Designing an antibody against the TOM1-like protein 6 GAT domain

The target is the GAT domain of Arabidopsis thaliana TOM1-like protein 6: EVEGLSLSSIESMRDVMDLLGDMLQAVDPSDREAVKDEVIVDLVERCRSNQKKLMQMLTSTGDDELLGRGLDLNDSLQILLAKHDAIAS

The starting antibody Fv, with heavy and light chains each numbered sequentially: VH: QVQLVQSGAEVKKPGASVKVSCKASGYTFTDHYIHWVRQAPGQGLEWIGYIDPKDGDTYYNQKFKNRVTMTRDTSTSTAYMELSRLRSEDTAVYYCARAFRTSFPNLFVFHIWGQGTTLTVSS VL: DIQMTQSPSSLSASVGDRVTITCKASQSLRLGSINFLNWYQQKPGKAPKLLIYAAFLPQSGVPSRFSGSGSGTDFTLTISPVQAEDFATYYCQQTYETPTTFGAGTKLELK

In silico complex, binder last:
Amino acid sequence: EVEGLSLSSIESMRDVMDLLGDMLQAVDPSDREAVKDEVIVDLVERCRSNQKKLMQMLTSTGDDELLGRGLDLNDSLQILLAKHDAIAS
Amino acid sequence: QVQLVQSGAEVKKPGASVKVSCKASGYTFTDHYIHWVRQAPGQGLEWIGYIDPKDGDTYYNQKFKNRVTMTRDTSTSTAYMELSRLRSEDTAVYYCARAFRTSFPNLFVFHIWGQGTTLTVSS
Amino acid sequence: DIQMTQSPSSLSASVGDRVTITCKASQSLRLGSINFLNWYQQKPGKAPKLLIYAAFLPQSGVPSRFSGSGSGTDFTLTISPVQAEDFATYYCQQTYETPTTFGAGTKLELK
Repeated sequence: EVEGLSLSSIESMRDVMDLLGDMLQAVDPSDREAVKDEVIVDLVERCRSNQKKLMQMLTSTGDDELLGRGLDLNDSLQILLAKHDAIAS
Repeated sequence: QVQLVQSGAEVKKPGASVKVSCKASGYTFTDHYIHWVRQAPGQGLEWIGYIDPKDGDTYYNQKFKNRVTMTRDTSTSTAYMELSRLRSEDTAVYYCARAFRTSFPNLFVFHIWGQGTTLTVSS
Repeated sequence: DIQMTQSPSSLSASVGDRVTITCKASQSLRLGSINFLNWYQQKPGKAPKLLIYAAFLPQSGVPSRFSGSGSGTDFTLTISPVQAEDFATYYCQQTYETPTTFGAGTKLELK
């Protein structure tokens, strides 16, 4: 069963994303051990899982404002996860 | 599975020393700090310090700095905490705990704990 | 040293209740978007078990009925709905500075 998109779900997902963003900004991009940080690994897994849930929620929402907020969040998640992936490669 | 197994209960007299062991298994021992935390009967939790098993570097709570020594043996994946000049107030359960591996030096998240070692100090 | 004040010191609840436990730090635990605050559950005779880290992130395997919130100096652990296995003592921990310090605990008892 998929929960519908809500402001609280968007804020919860944003909180996780913002935390990962701050931690990645503190990482030395030349230090490959930095991406093995257990907190970073955990947050990346949460962000990936949240993106999957968000995509499902976006297909079922009828509220235009929530849809807009959800699409903005999805774009931000993609950018952040790409930043992580570039450091990890 | 990741595990920390501690040595058995100890009974000591005031003025003696105790050395508690914490044997790690299921992970690369040198990848995670080992912390020591104690809990007096009916009381909350009190942090004692940590050791980095990779190089043996330690950091002690100032309260214990002149009485505690933490060491490790990487060949047996075992951490040790020795507390000297024991007092009755040192009666507590002593835990070892593994912290998350993180570059954030104070983000002490104790996700794995040993079963505890009971120390009784009585005359 | 940062002092952690938990309230209440104890409370009684029934299975199915919503319970909130608060933790107040003597100074802010926030750096950027990170709050250096963890929650642990402890049952008698057992080691503490990590529930929540960084104020709101549940540890793997922790049921969704446990949630953490708050920022800066004021933090809350919420259990909803309370289950029979949740009767235990709960501790918050600050890790903003050494020595890391814990609240005095909140004992959750069956009504």

All structures and binding changes described here are computed predictions, not laboratory measurements.

What happens to predicted affinity with heavy F100H?

Prediction: It falls. Histidine lies against target E38 and V39 just as phenylalanine does, though neighbouring heavy R101 no longer rests against E38. A smaller, more polar ring may be a poorer partner for the valine.

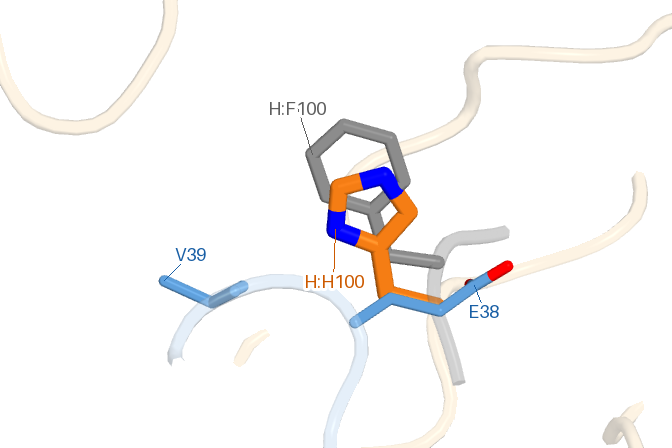
Heavy F100H beside target E38 and V39, with the old side chain gray, the new one orange and target residues blue. Here and below, any dashes link polar atoms that lie close in one sampled model; only those that persist from model to model count as bonds in the text.

How does light P58L affect the modelled bound state?

Prediction: It is essentially unaltered, so the starting design remains the incumbent, the best so far. Both residues hydrogen-bond to target R46 through the backbone, which probably makes the side chain secondary.

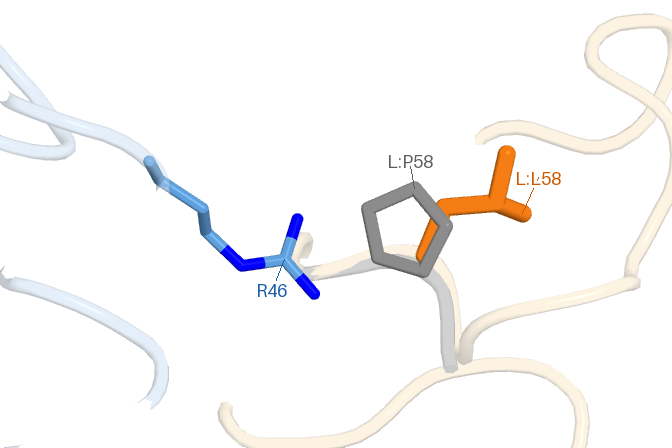
Light P58L beside target R46.

Which should bind more tightly, the heavy H32R variant or the incumbent?

Prediction: Neither; they look equivalent, and histidine stays. A hydrogen bond to target E38 becomes a salt bridge, but pairing the charges brings no evident benefit.

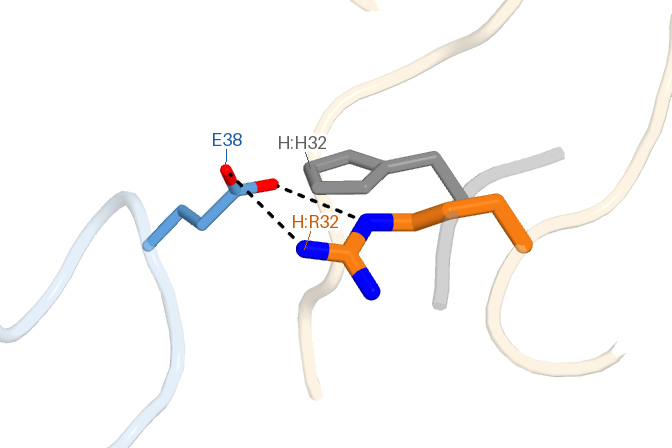
Heavy H32R beside target E38.

Does light S33K improve predicted binding?

Prediction: Yes, slightly, and the swap is kept. Serine's side-chain hydrogen bond to target D22 goes, while the backbone bond remains. Lysine stretches along target D18, L19 and D22 and forms a salt bridge with D18. Its greater reach along this helix may explain the small gain.

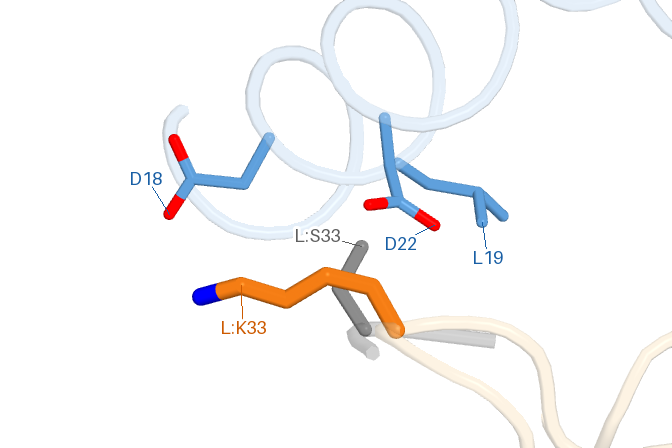
Light S33K beside target D18, L19 and D22.

Might the heavy A99S variant be expected to bind more poorly?

Prediction: Yes, poorer binding is expected. Either residue only grazes target E38, so local contacts do not explain it. The effect may be indirect, since light K33 loses its contact with target L19 and its hold on D22.

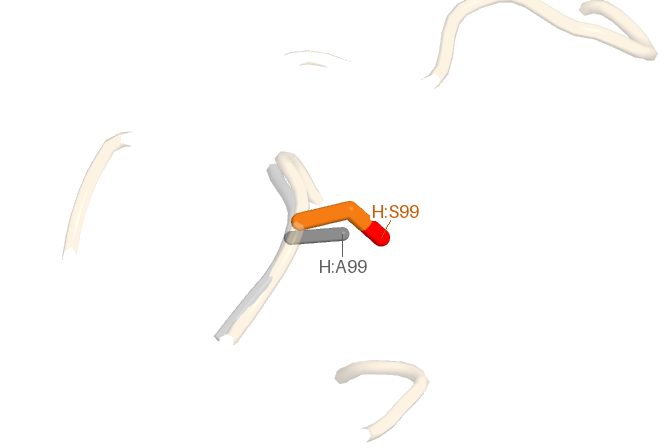
Heavy A99S, with no target residue near enough to draw.

Could you say whether heavy T102A is a favourable change?

Prediction: No, it is highly unfavourable. Threonine hydrogen-bonds to target D37, and alanine lacks the hydroxyl to do so. The variant cannot be placed reliably on the target, however, so it is unclear whether that bond or the loop's shape matters more.

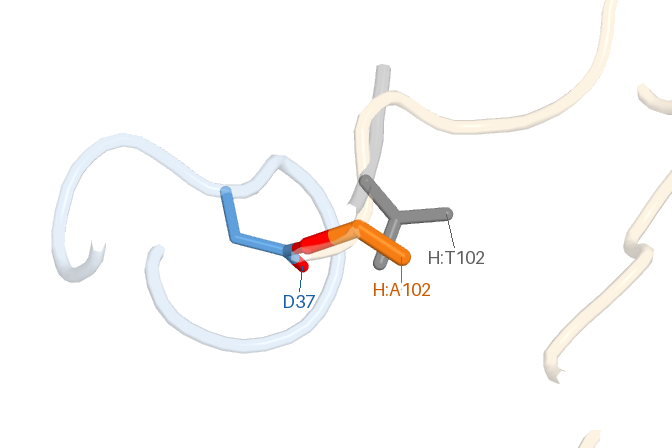
Heavy T102A beside target D37.

How does predicted affinity respond to heavy R101Y?

Prediction: It holds steady, and the incumbent stays. Arginine's salt bridge to target E33 gives way to a ring lying along K36, D37 and E38. The backbone hydrogen bonds to E38 survive, suggesting that they are this position's main contribution.

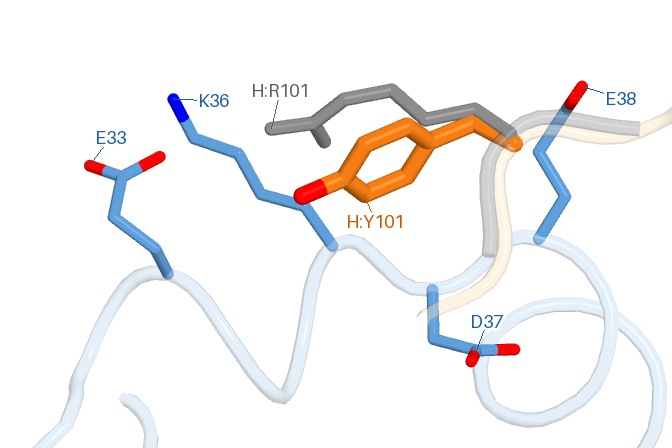
Heavy R101Y beside target E33, K36, D37 and E38.

How would you characterise the impact of heavy S103I on the bound state?

Prediction: The modelled complex is stabilised, and this variant becomes the incumbent. Isoleucine keeps the backbone hydrogen bond to target D37 and reaches A34, while heavy H32 hydrogen-bonds to target E38. Covering the alanine with a nonpolar side chain plausibly supplies the gain.

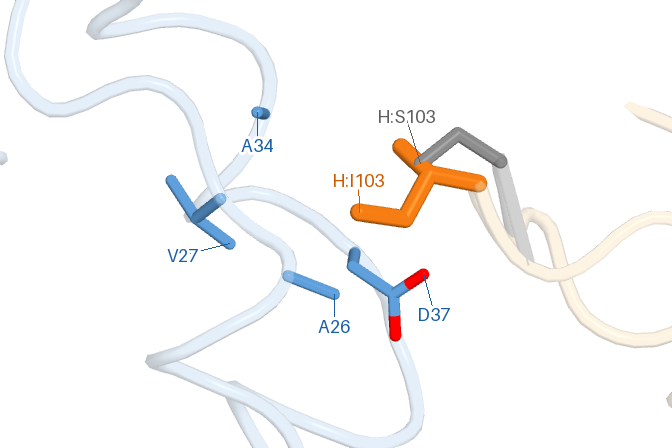
Heavy S103I beside target A26, V27, A34 and D37.

Which should bind more tightly, the incumbent or a variant combining heavy R101Q, heavy F104E and light K33Y?

Prediction: Neither, so these swaps are set aside. Glutamine preserves the backbone bonds to target E38. Glutamate touches target M23 but gives up phenylalanine's contact with A26, and tyrosine trades target L19 for D18 while holding D22. Elsewhere, heavy F100 loses contacts as heavy T102 and I103 gain some, so this step may hide offsetting effects.

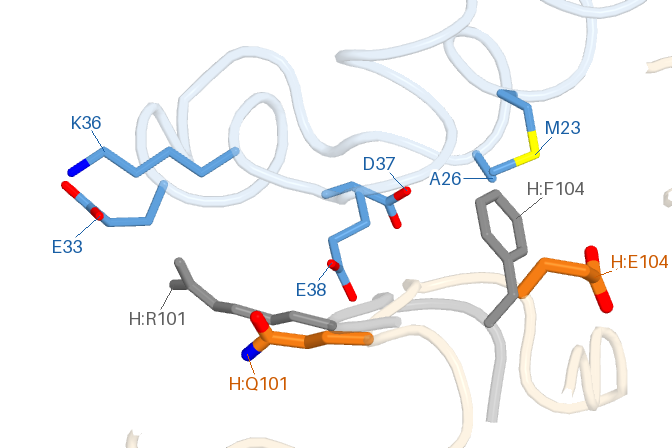
Heavy R101Q and F104E beside target M23, A26, E33, K36, D37 and E38.

Do heavy R101K, heavy V109I and light I34L together improve predicted binding?

Prediction: Yes, and all three are carried forward. Lysine retains the backbone bonds to target E38, and isoleucine brushes target V39 where valine had no steady contact. Light L34 stays against target L19 but leaves M23. Heavy I103 also settles against target D37, while heavy F104 leaves target A26. These small shifts offer no clear explanation, and no single swap can take the credit.

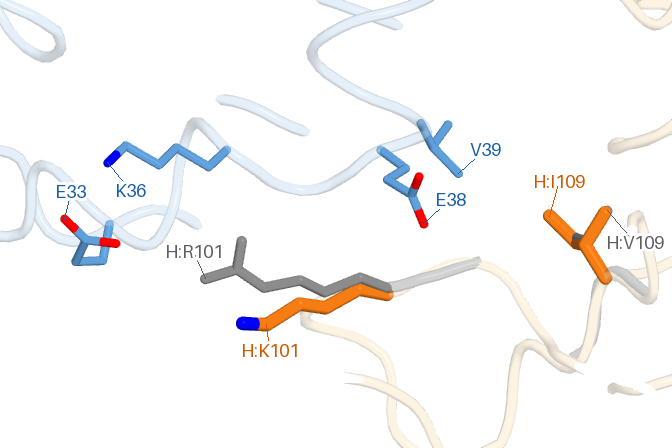
Heavy R101K and V109I beside target E33, K36, E38 and V39.

Might heavy F100P be expected to weaken binding?

Prediction: Yes, weaker binding is expected. Proline keeps contact with target E38 but loses V39, and adjacent heavy K101 loses its backbone bonds to E38. Besides removing the aromatic ring, proline may bend the loop away from its bonding geometry.

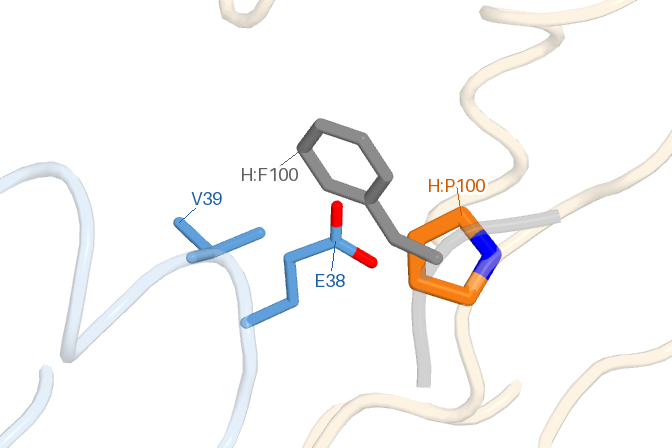
Heavy F100P beside target E38 and V39.

Would you call heavy H111Q favourable for binding?

Prediction: It looks neutral and is not kept. Histidine only skims target E38 and glutamine makes no steady contact, so there seems little to lose here.

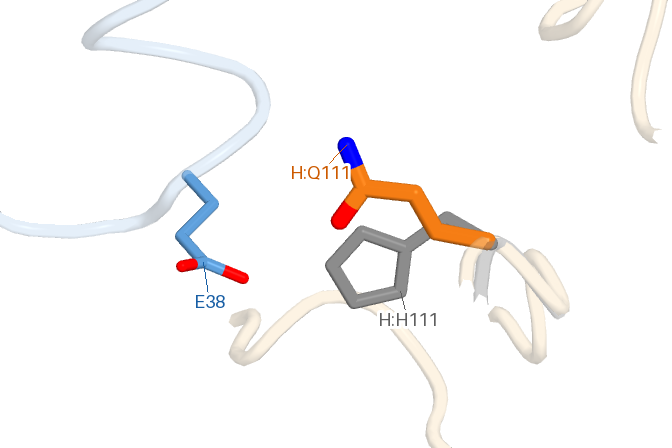
Heavy H111Q beside target E38.

What change in predicted affinity follows light K33F?

Prediction: Affinity holds steady, and lysine stays. Phenylalanine covers the same target residues, D18, L19 and D22, and keeps the backbone bond to D22. Despite the acidic surroundings, coverage appears to matter more here than positive charge.

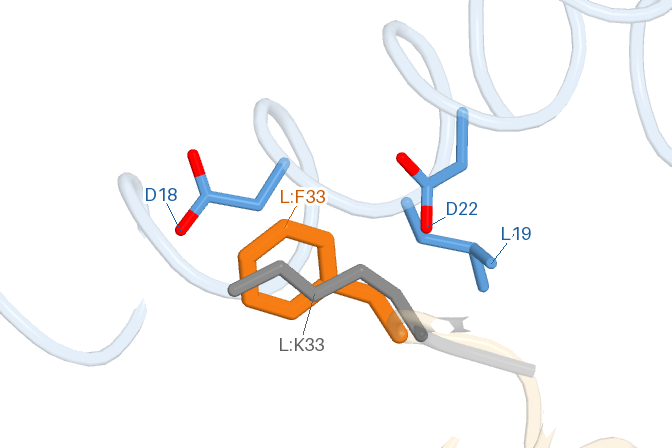
Light K33F beside target D18, L19 and D22.

What does light L57V do to the modelled bound state?

Prediction: Its stability is much the same, and leucine stays. Valine still meets target L43 and R46, so a shorter nonpolar side chain seems sufficient.

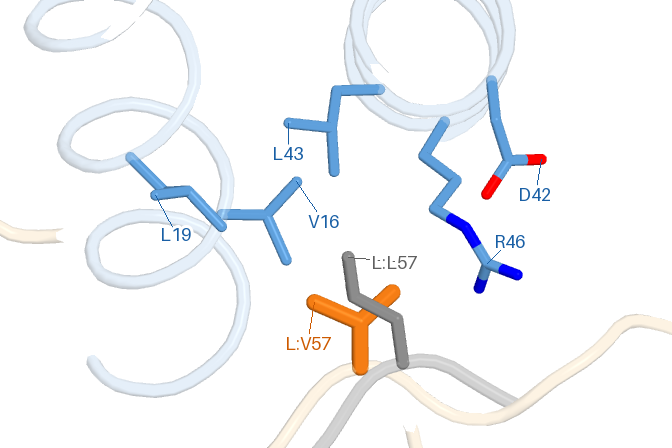
Light L57V beside target V16, L19, D42, L43 and R46.

Which should bind more tightly, a variant with heavy A99Y, F100V and L107V, or the incumbent?

Prediction: The incumbent, by a wide margin. There, heavy F100 rests on target E38 and V39, while heavy A99 grazes the former and heavy L107 the latter. The variant has no dependable placement, so its contacts are unknown. Crowding by tyrosine or loss of the phenylalanine ring could contribute, but this step cannot separate the swaps.

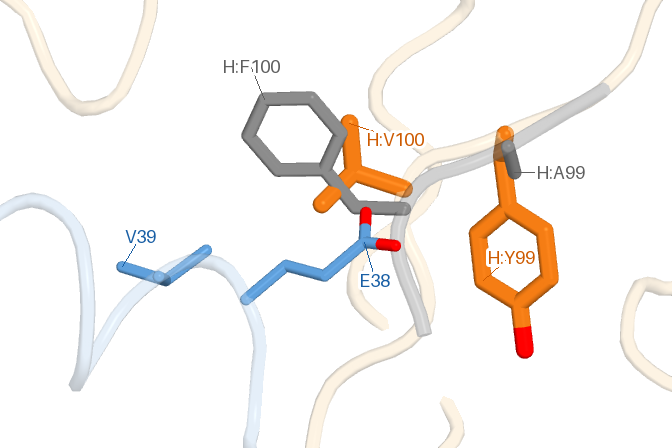
Heavy F100V and A99Y beside target E38 and V39.

Does light K33Y on its own improve predicted binding?

Prediction: No, it is roughly neutral and is not adopted. Tyrosine reproduces lysine's contacts with target D18, L19 and D22, again suggesting that charge is optional. Heavy T102 loses its hydrogen bond to target D37 at no apparent cost.

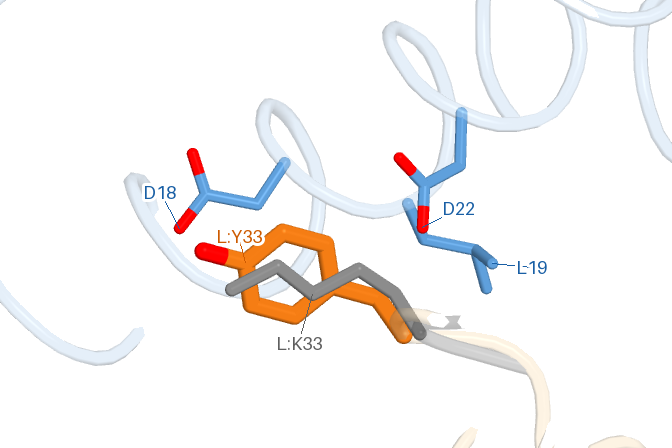
Light K33Y beside target D18, L19 and D22.

Might the light L31H variant bind more poorly?

Prediction: No; binding is expected to be similar, and the incumbent stands. Both residues sit at the fringe of the interface, scarcely reaching target D22. The bond from heavy T102 to target D37 again disappears, so its loss alone probably does not explain the alanine result at that position.

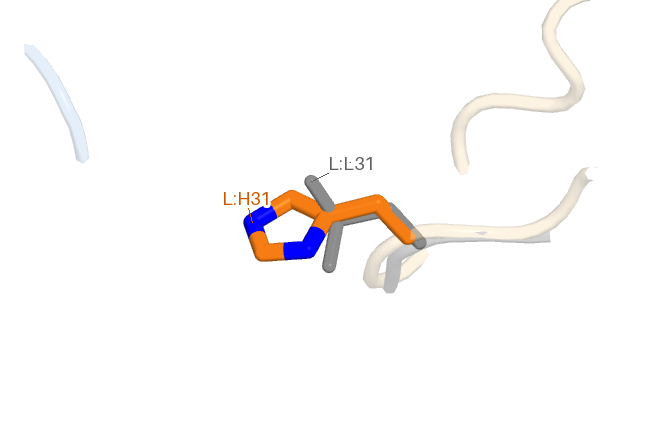
Light L31H, with no target residue near enough to draw.

Could you say whether light F56K is favourable for binding?

Prediction: No, it is strongly unfavourable. Phenylalanine lies across target D15, V16 and L19, whereas lysine offers only a salt bridge to D15. Heavy F100 also loses target V39, and heavy T102 its bond to target D37. An exposed charge pair apparently cannot replace a ring covering a largely nonpolar patch.

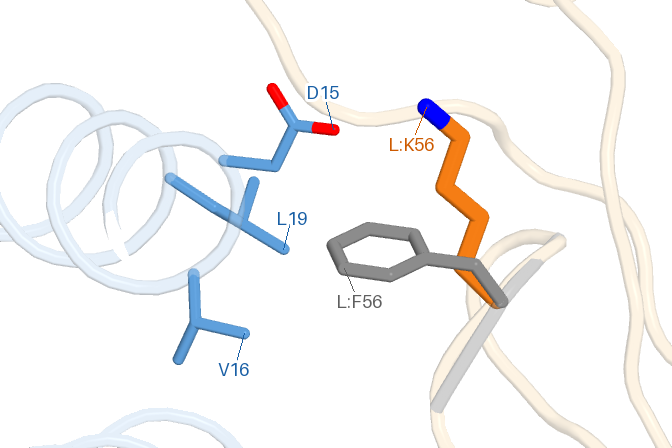
Light F56K beside target D15, V16 and L19.

What happens to predicted affinity with heavy F100P, heavy K101R and light S33 restored by K33S?

Prediction: It falls sharply. Proline again loses target V39, and the neighbouring arginine lacks the backbone bonds to target E38. Serine adds a hydrogen bond to target D22 but leaves D18, while heavy I103 slips off target A34. Proline is harmful alone and probably contributes, but the larger drop cannot be assigned to one swap.

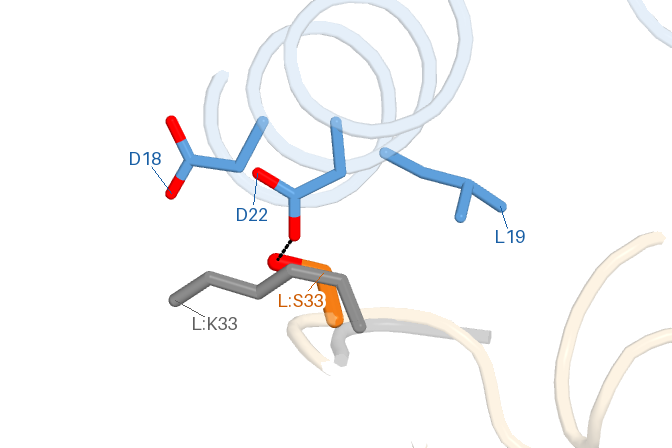
Light K33S beside target D18, L19 and D22.

The best design of the series carries heavy R101K, S103I and V109I with light S33K and I34L, and is predicted to bind far better than the start, with a confidently modelled interface.

Its sequence is: VH: QVQLVQSGAEVKKPGASVKVSCKASGYTFTDHYIHWVRQAPGQGLEWIGYIDPKDGDTYYNQKFKNRVTMTRDTSTSTAYMELSRLRSEDTAVYYCARAFKTIFPNLFIFHIWGQGTTLTVSS VL: DIQMTQSPSSLSASVGDRVTITCKASQSLRLGKLNFLNWYQQKPGKAPKLLIYAAFLPQSGVPSRFSGSGSGTDFTLTISPVQAEDFATYYCQQTYETPTTFGAGTKLELK

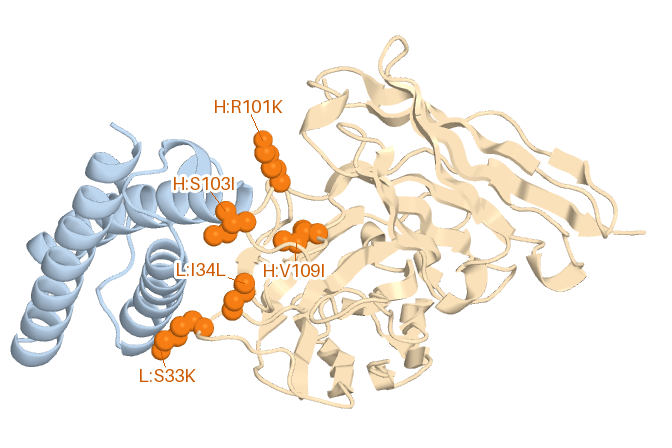
The final complex, with the target pale blue, the binder pale orange and side chains that differ from the start as orange spheres.

For this target, the predictions favour a heavy CDR3 loop that grips target D37 and E38 through the backbone of heavy 101 and 103. Heavy 101 accepts varied side chains, while heavy 103 does better with isoleucine, which reaches target A34, than with serine. Among the residues tried, phenylalanine is preferred at heavy 100 against target E38 and V39, with alanine at heavy 99 and threonine at heavy 102. Heavy F104 adds contact with target M23.

On the light chain, the predictions favour phenylalanine at 56 over target V16 and L19, leucine or valine at 57 against target L43, and, slightly, a large side chain at 33, charged or not. Light L34 also meets target L19, while light Y53 and the backbone of light 58 hydrogen-bond to target D42 and R46 respectively.

The changes to avoid are those expected to disturb the heavy loop, such as proline at heavy 100, or to replace the phenylalanine there or at light 56 with something polar. Although the target surface is acidic, a new salt bridge is no assurance of better predicted binding, and is a poor trade for nonpolar contact.